Side-Chain Preferences of a Nanobody Designed Against an HdeA/HdeB Family Protein

The starting design is a nanobody that sits against a largely helical surface and the C-terminus of its target, an HdeA/HdeB family protein from Qipengyuania. None of the binders described here has been made or tested; structures and binding effects alike are predictions.

The target sequence is: MNKSSFSVAALAIASIATSPLAAKESENEKSMRQIAECGYVIYQVEREGIALEYGAETWDSIVSQVSQGTGLEARPYLEMAQAKYKRMERKMGADYTFERLKKRALECNAQL

The starting nanobody is: EVQLVESGGGLVQAGGSLRLSCVASGISVSSSFMAWYRQPPGNERDWVATILGGNTFYADSVKGRFTVSRDNAKNTLYLQMNSLEPEDTATYYCWDFRTNIWGQGTLVTVSS

Backbone model:
């Protein structure tokens, strides 16, 4: 059975599709994704024993403040970051991925 | 010796626009984590907007109407406020994450 023909819902989907916010990431959501990635990479690098100017405690606080102010849950964005780097590790290996994590962590801290 | 000085407040009719400035000294606004807050008369200080690196966040009440930005050459943070409503009446403060310093505020009054 073809679910796209059951999308006769095309009329209802067309009504939903006229809602650009449902189809497109908001500015707050885009920014949260970036901040949550910072929280993730900082944590990963710090737990491997590398000293950072701003560590996981700082970035956890930043993510929490942004989550509270915007009403956006942080967990899905942290999971997105995790998935990104796990996929990178599968494709490029652990050493390459860790070098990328370190580079991203430094870029994140440069923004504070 | 770190100072944040807000300016640009005033009386404006509903629907009008204002641009607030926050001139920093003793810190750089470039790639910094800074925010705008506001305190309506007789109420607590509320978060308005944040800029962190290239990321911006907005409270739902101002999203689409307010824009935060920097001018690195002038070491100044801006808040462009469009489509002002009487509910936007408040003293507006800028804040810096690294120093936890607040400016003295600038009063915005939006009349009907």
């Amino acid at each position: 059975m073809n679910k796209s023909s059951f999308s006769v819902a095309a009329l209802a989907i067309a009504s939903i599709a006229t809602s650009p916010l449902a189809a497109k990431e908001s500015e707050n959501e885009k920014s949260m994704r970036q901040i949550a990635e910072c929280g993730y990479v900082i944590y990963q690098v710090e737990r491997e024993g590398i000293a950072l100017e701003y560590g996981a405690e700082t970035w956890d606080s930043i993510v929490s403040q942004v989550s509270q102010g915007t009403g956006l849950e942080a967990r899905p964005y942290l999971e997105m970051a995790q998935a990104k780097y796990k996929r990178m590790e599968r494709k490029m290996g652990a050493d390459y991925t860790f070098e990328r994590l370190k580079k991203r962590a430094l870029e994140c801290n440069a923004q504070l | 010796e770190v100072q944040l000085v807000e300016s640009g407040g005033g009386l404006v009719q509903a629907g009008g626009s204002l641009r607030l400035s926050c001139v920093a000294s003793g810190i750089s606004v470039s790639s910094s984590f800074m925010a705008w807050y506001r305190q309506p008369p007789g109420n607590e200080r509320d978060w308005v907007a944040t800029i962190l690196g290239g990321n911006t966040f907005y409270a739902d009440s101002v999203k689409g109407r307010f824009t935060v930005s920097r001018d690195n050459a002038k070491n100044t943070l801006y808040l462009q406020m469009n489509s002002l409503e009487p509910e936007d009446t408040a003293t507006y403060y800028c804040w810096d994450f690294r120093t936890n310093i607040w400016g003295q505020g600038t009063l915005v009054t939006v009349s009907s």

Numbering runs sequentially along each chain, not by an antibody scheme. The binder's CDR2 lies along the target helix spanning E27 to I35, and its framework residue W47 rests against target G69 and T70. All three CDRs meet at L112, the target's last residue. Each trial mutates the running best, initially the starting design, and is compared with it.

Trial 1 changes Y to H at position 58 in CDR2, where tyrosine lies against target E27 and makes a backbone hydrogen bond with N28. The variant is predicted to bind more weakly. Histidine keeps that bond and adds one to E27, which apparently does not make up for the smaller ring.

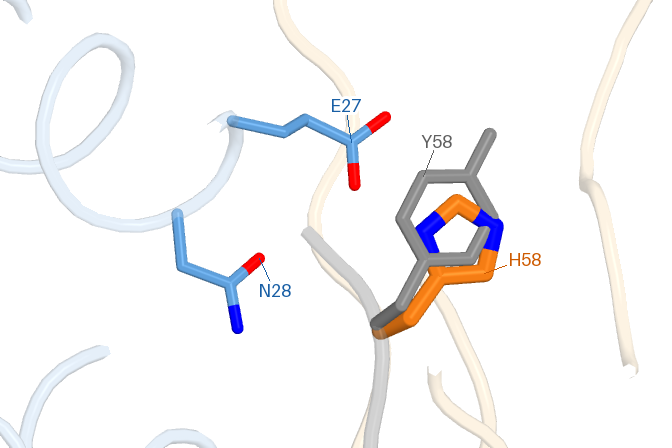
Y to H at position 58, with the old side chain in gray, the new one in orange, and target E27 and N28 in blue. These views use one predicted model apiece and draw its polar contacts as dashes; only those that persist from model to model count as bonds in the text.

Trial 2 changes F to R at position 33, a CDR1 residue touching target I62 and L112. The predicted effect is strongly negative. No reliable pose emerges, but a charged group probably suits these aliphatic neighbours poorly.

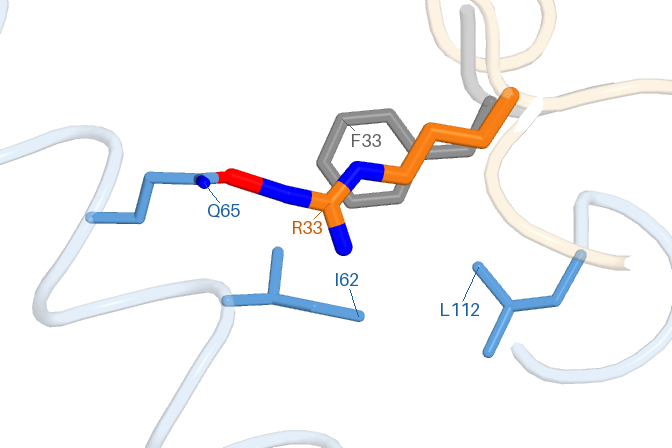
F to R at position 33, with target I62, Q65 and L112.

In trial 3 the mutation is S to N at position 31 of the binder, which grazes target A110, Q111 and L112. Predicted affinity is higher, and the mutation is carried forward. Asparagine only brushes A110 and Q111, so the contacts do not explain the gain.

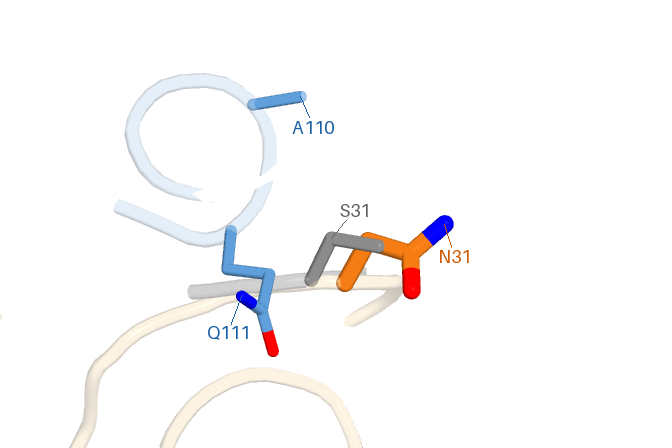
S to N at binder position 31, with target A110 and Q111.

Trial 4 changes G to D at position 53 in CDR2, in faint contact with target Q111. This is predicted to be highly damaging. The complex cannot be modelled with confidence; the loop may need glycine's small size or backbone freedom.

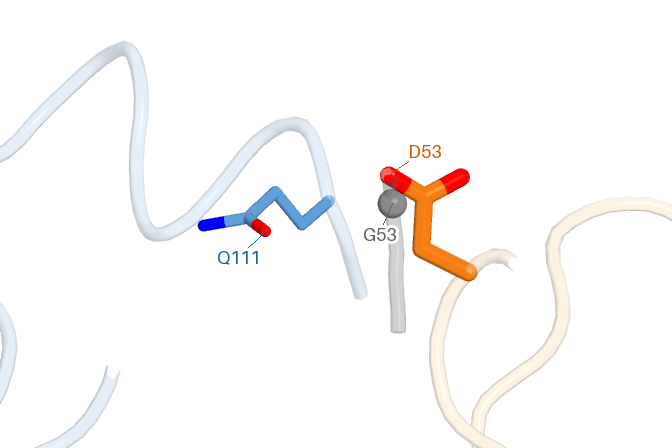
G to D at position 53, with target Q111.

Trial 5 changes T to E at position 56, which has a hydrogen bond to target E27 and a backbone hydrogen bond with target S31. Predicted affinity is much lower. The variant's placement is uncertain, though repulsion between the new carboxylate and E27 is a plausible cause.

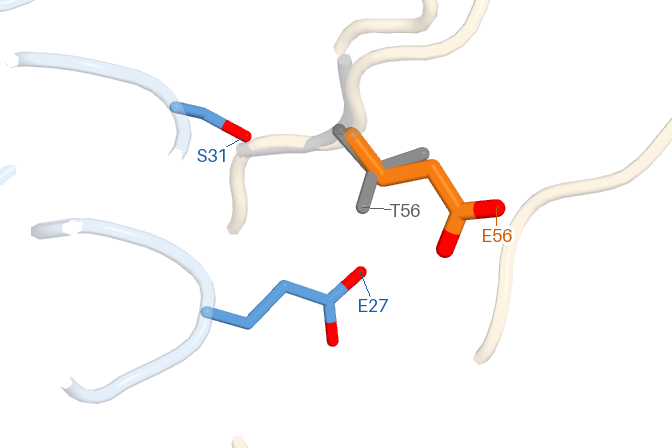
T to E at position 56, laid onto the earlier design's pose, with target E27 and S31.

Trial 6 changes F to T at position 33, replacing the ring that meets target I62 and L112. The variant is predicted to bind far more weakly. Threonine still touches L112 and hydrogen-bonds to the backbone of target Q111, but it loses I62, while binder F57 loses target M32. The polar bond seems a poor exchange for hydrophobic coverage.

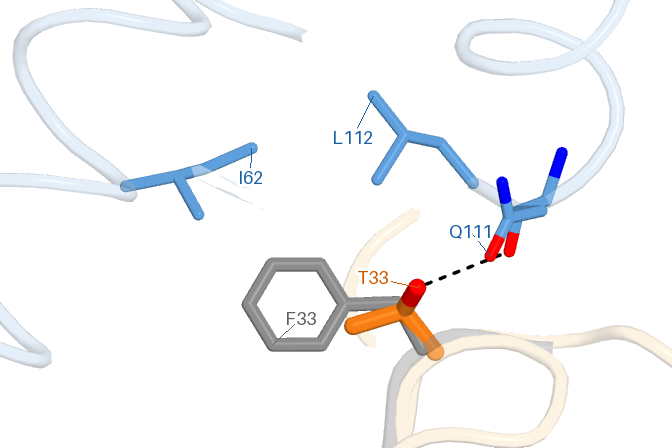
F to T at position 33, with target I62, Q111 and L112.

Trial 7 changes S to L at position 32 of the binder, where serine just reaches target Q111. The mutation is predicted to be deleterious. Leucine only skims Q111 and L112, so it may add hydrophobic surface without burying it.

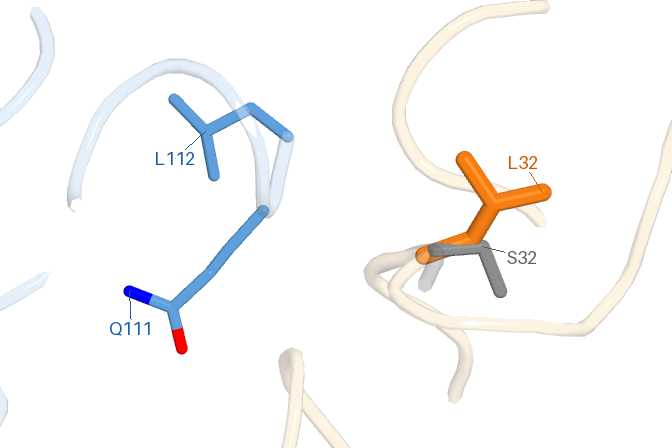
S to L at binder position 32, with target Q111 and L112.

In CDR3, trial 8 changes R to I at position 98, where arginine hydrogen-bonds to the backbone of target L112. The predicted effect is large and negative. Isoleucine contacts target Y54 and L112. Binder N31 now presses against target Q111, binder S32 forms a backbone-to-backbone hydrogen bond with Q111, and binder F57 reaches target N28. However, L112 loses its hydrogen bond from position 98 and its contacts with binder F33 and F97, which likely outweighs those gains.

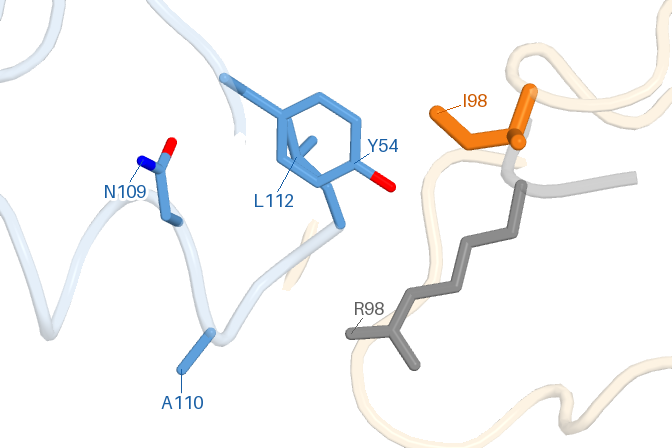
R to I at position 98, with target Y54, N109, A110 and L112.

Trial 9 changes F to W at position 97, whose ring in the running best lies against target Y54, T58 and L112. The variant is predicted to bind more tightly and becomes the running best, carrying N31 and W97. Tryptophan touches the same residues, and its larger ring probably covers them more fully.

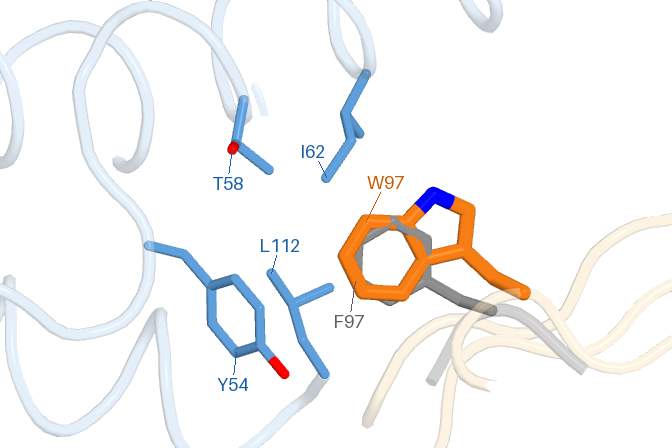
F to W at position 97, with target Y54, T58, I62 and L112.

Trial 10 changes N to S at position 55, where asparagine contacts target S31, Q34 and I35 and hydrogen-bonds to Q111. Predicted affinity is lower. Serine retains only the S31 contact and appears too short to bridge the helix and the C-terminal segment.

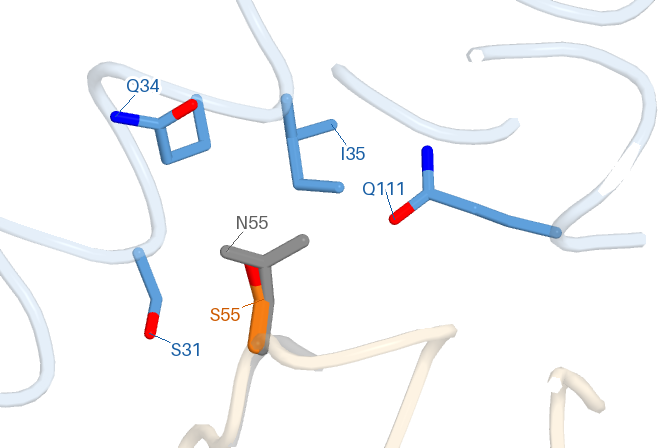
N to S at position 55, with target S31, Q34, I35 and Q111.

Trial 11 changes F to D at position 33, the contact for target I62 and L112. This is predicted to be severely deleterious, and no dependable pose is found. With positive, neutral polar and negative replacements all faring badly, the likely common cause is loss of the hydrophobic ring.

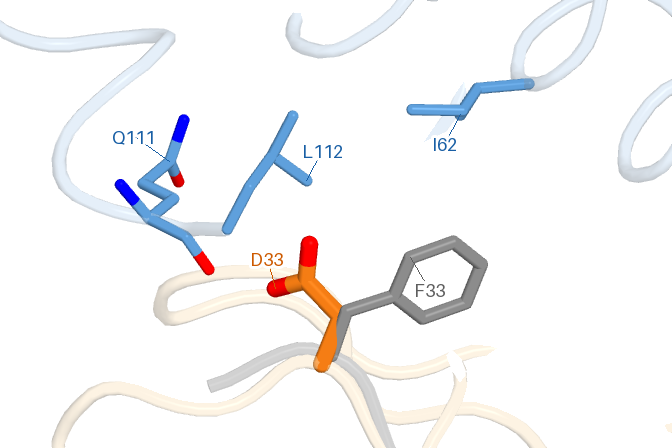
F to D at position 33, laid onto the earlier design's pose, with target I62, Q111 and L112.

In trial 12 the mutation is F to Y at position 57, nestled among target S31, M32, I35, V66 and T70. The variant is predicted to bind much more weakly and cannot be placed reliably. Tyrosine adds only a hydroxyl, which suggests that this mostly nonpolar pocket lacks either room or a hydrogen-bonding partner for it.

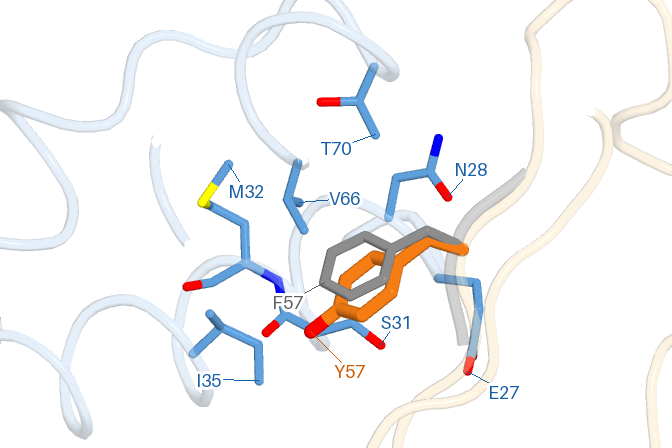
F to Y at position 57, laid onto the earlier design's pose, with target E27, N28, S31, M32, I35, V66 and T70.

Trial 13 changes R to K at position 98, the hydrogen-bond donor to the backbone of target L112. The mutation is predicted to be beneficial and joins N31 and W97 in the running best. Lysine keeps the bond, and the backbones of binder S32 and target Q111 form another. Isoleucine also produced that backbone pairing, so lysine's advantage may lie in allowing it while still holding L112.

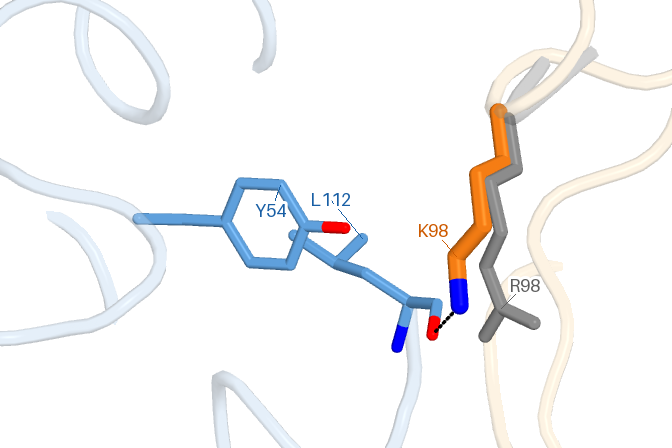
R to K at position 98, with target Y54 and L112.

Trial 14 changes Y to Q at position 58 of the binder, which rests on target E27 and shares a backbone hydrogen bond with N28. The predicted effect is negative. Glutamine preserves the bond but loses E27. Together with the histidine result, this suggests that tyrosine's broad ring is what matters.

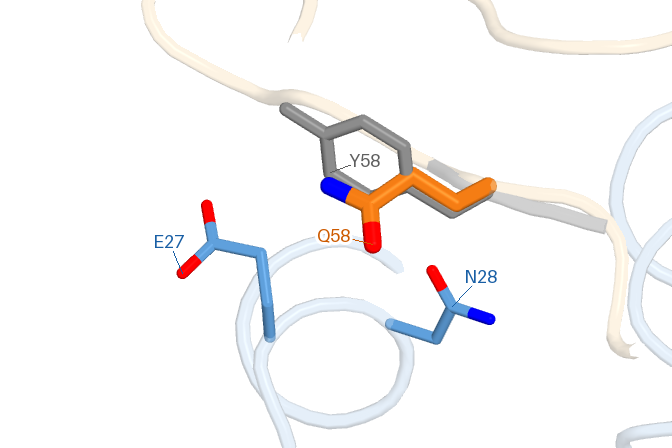
Y to Q at binder position 58, with target E27 and N28.

Trial 15 changes W to I at position 97, where tryptophan spans target Y54, T58 and L112. Predicted affinity is far lower. There is no trustworthy pose to inspect, but a short, branched side chain probably cannot cover the same patch.

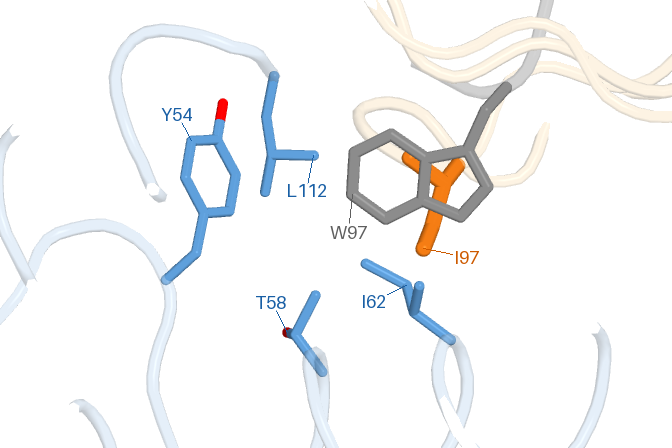
W to I at position 97, with target Y54, T58, I62 and L112.

Trial 16 changes W to F at position 97, restoring the original residue where tryptophan meets target Y54, T58 and L112. The variant is predicted to bind more weakly. Phenylalanine keeps Y54 and L112 but loses T58. Target Q111 gains a backbone-to-backbone hydrogen bond with binder F33 while losing its bonds to binder S32 and N55. As in trial 9, the larger ring appears to fit better.

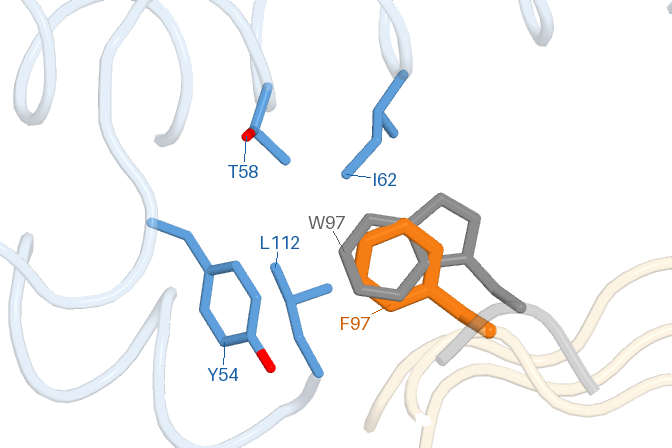
W to F at position 97, with target Y54, T58, I62 and L112.

The best design overall comes from trial 13 and combines S to N at position 31, F to W at position 97 and R to K at position 98. It is predicted to bind far more tightly than the starting design, and its interface is modelled with confidence.

Its sequence is: EVQLVESGGGLVQAGGSLRLSCVASGISVSNSFMAWYRQPPGNERDWVATILGGNTFYADSVKGRFTVSRDNAKNTLYLQMNSLEPEDTATYYCWDWKTNIWGQGTLVTVSS

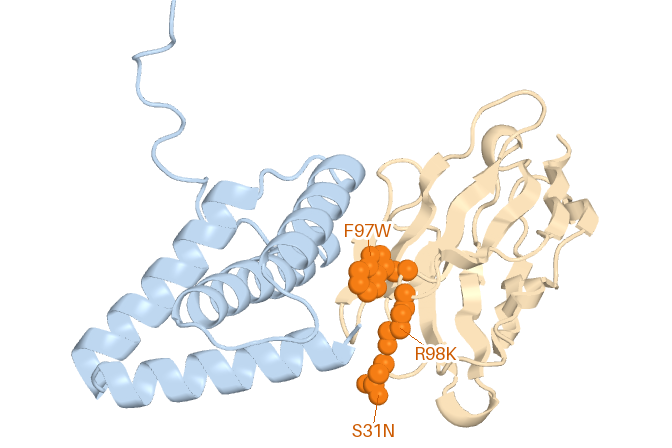
The whole final complex, with the target in pale blue, the binder in pale orange, and side chains that differ from the start as orange spheres.

Against this target, the predictions favor a binder anchored by aromatic side chains: phenylalanine at 33 against target I62 and L112, phenylalanine at 57 among target M32, I35 and V66, tyrosine at 58 over target E27, and tryptophan at 97 across target Y54, T58 and L112. Binder W47 and L52 add contacts, although no trial varies them. Around these anchors, the favored polar residues are lysine at 98 for the target's L112 backbone, asparagine at 55 for its Q111 and threonine at 56 for its E27, along with asparagine at binder position 31 for reasons that remain unclear. On the binder, the predictions argue against polar or charged residues at 33, a hydroxyl at 57, acids at 53 or 56, leucine at 32, smaller side chains at 55, 58 or 97, and loss of the hydrogen-bond donor at 98.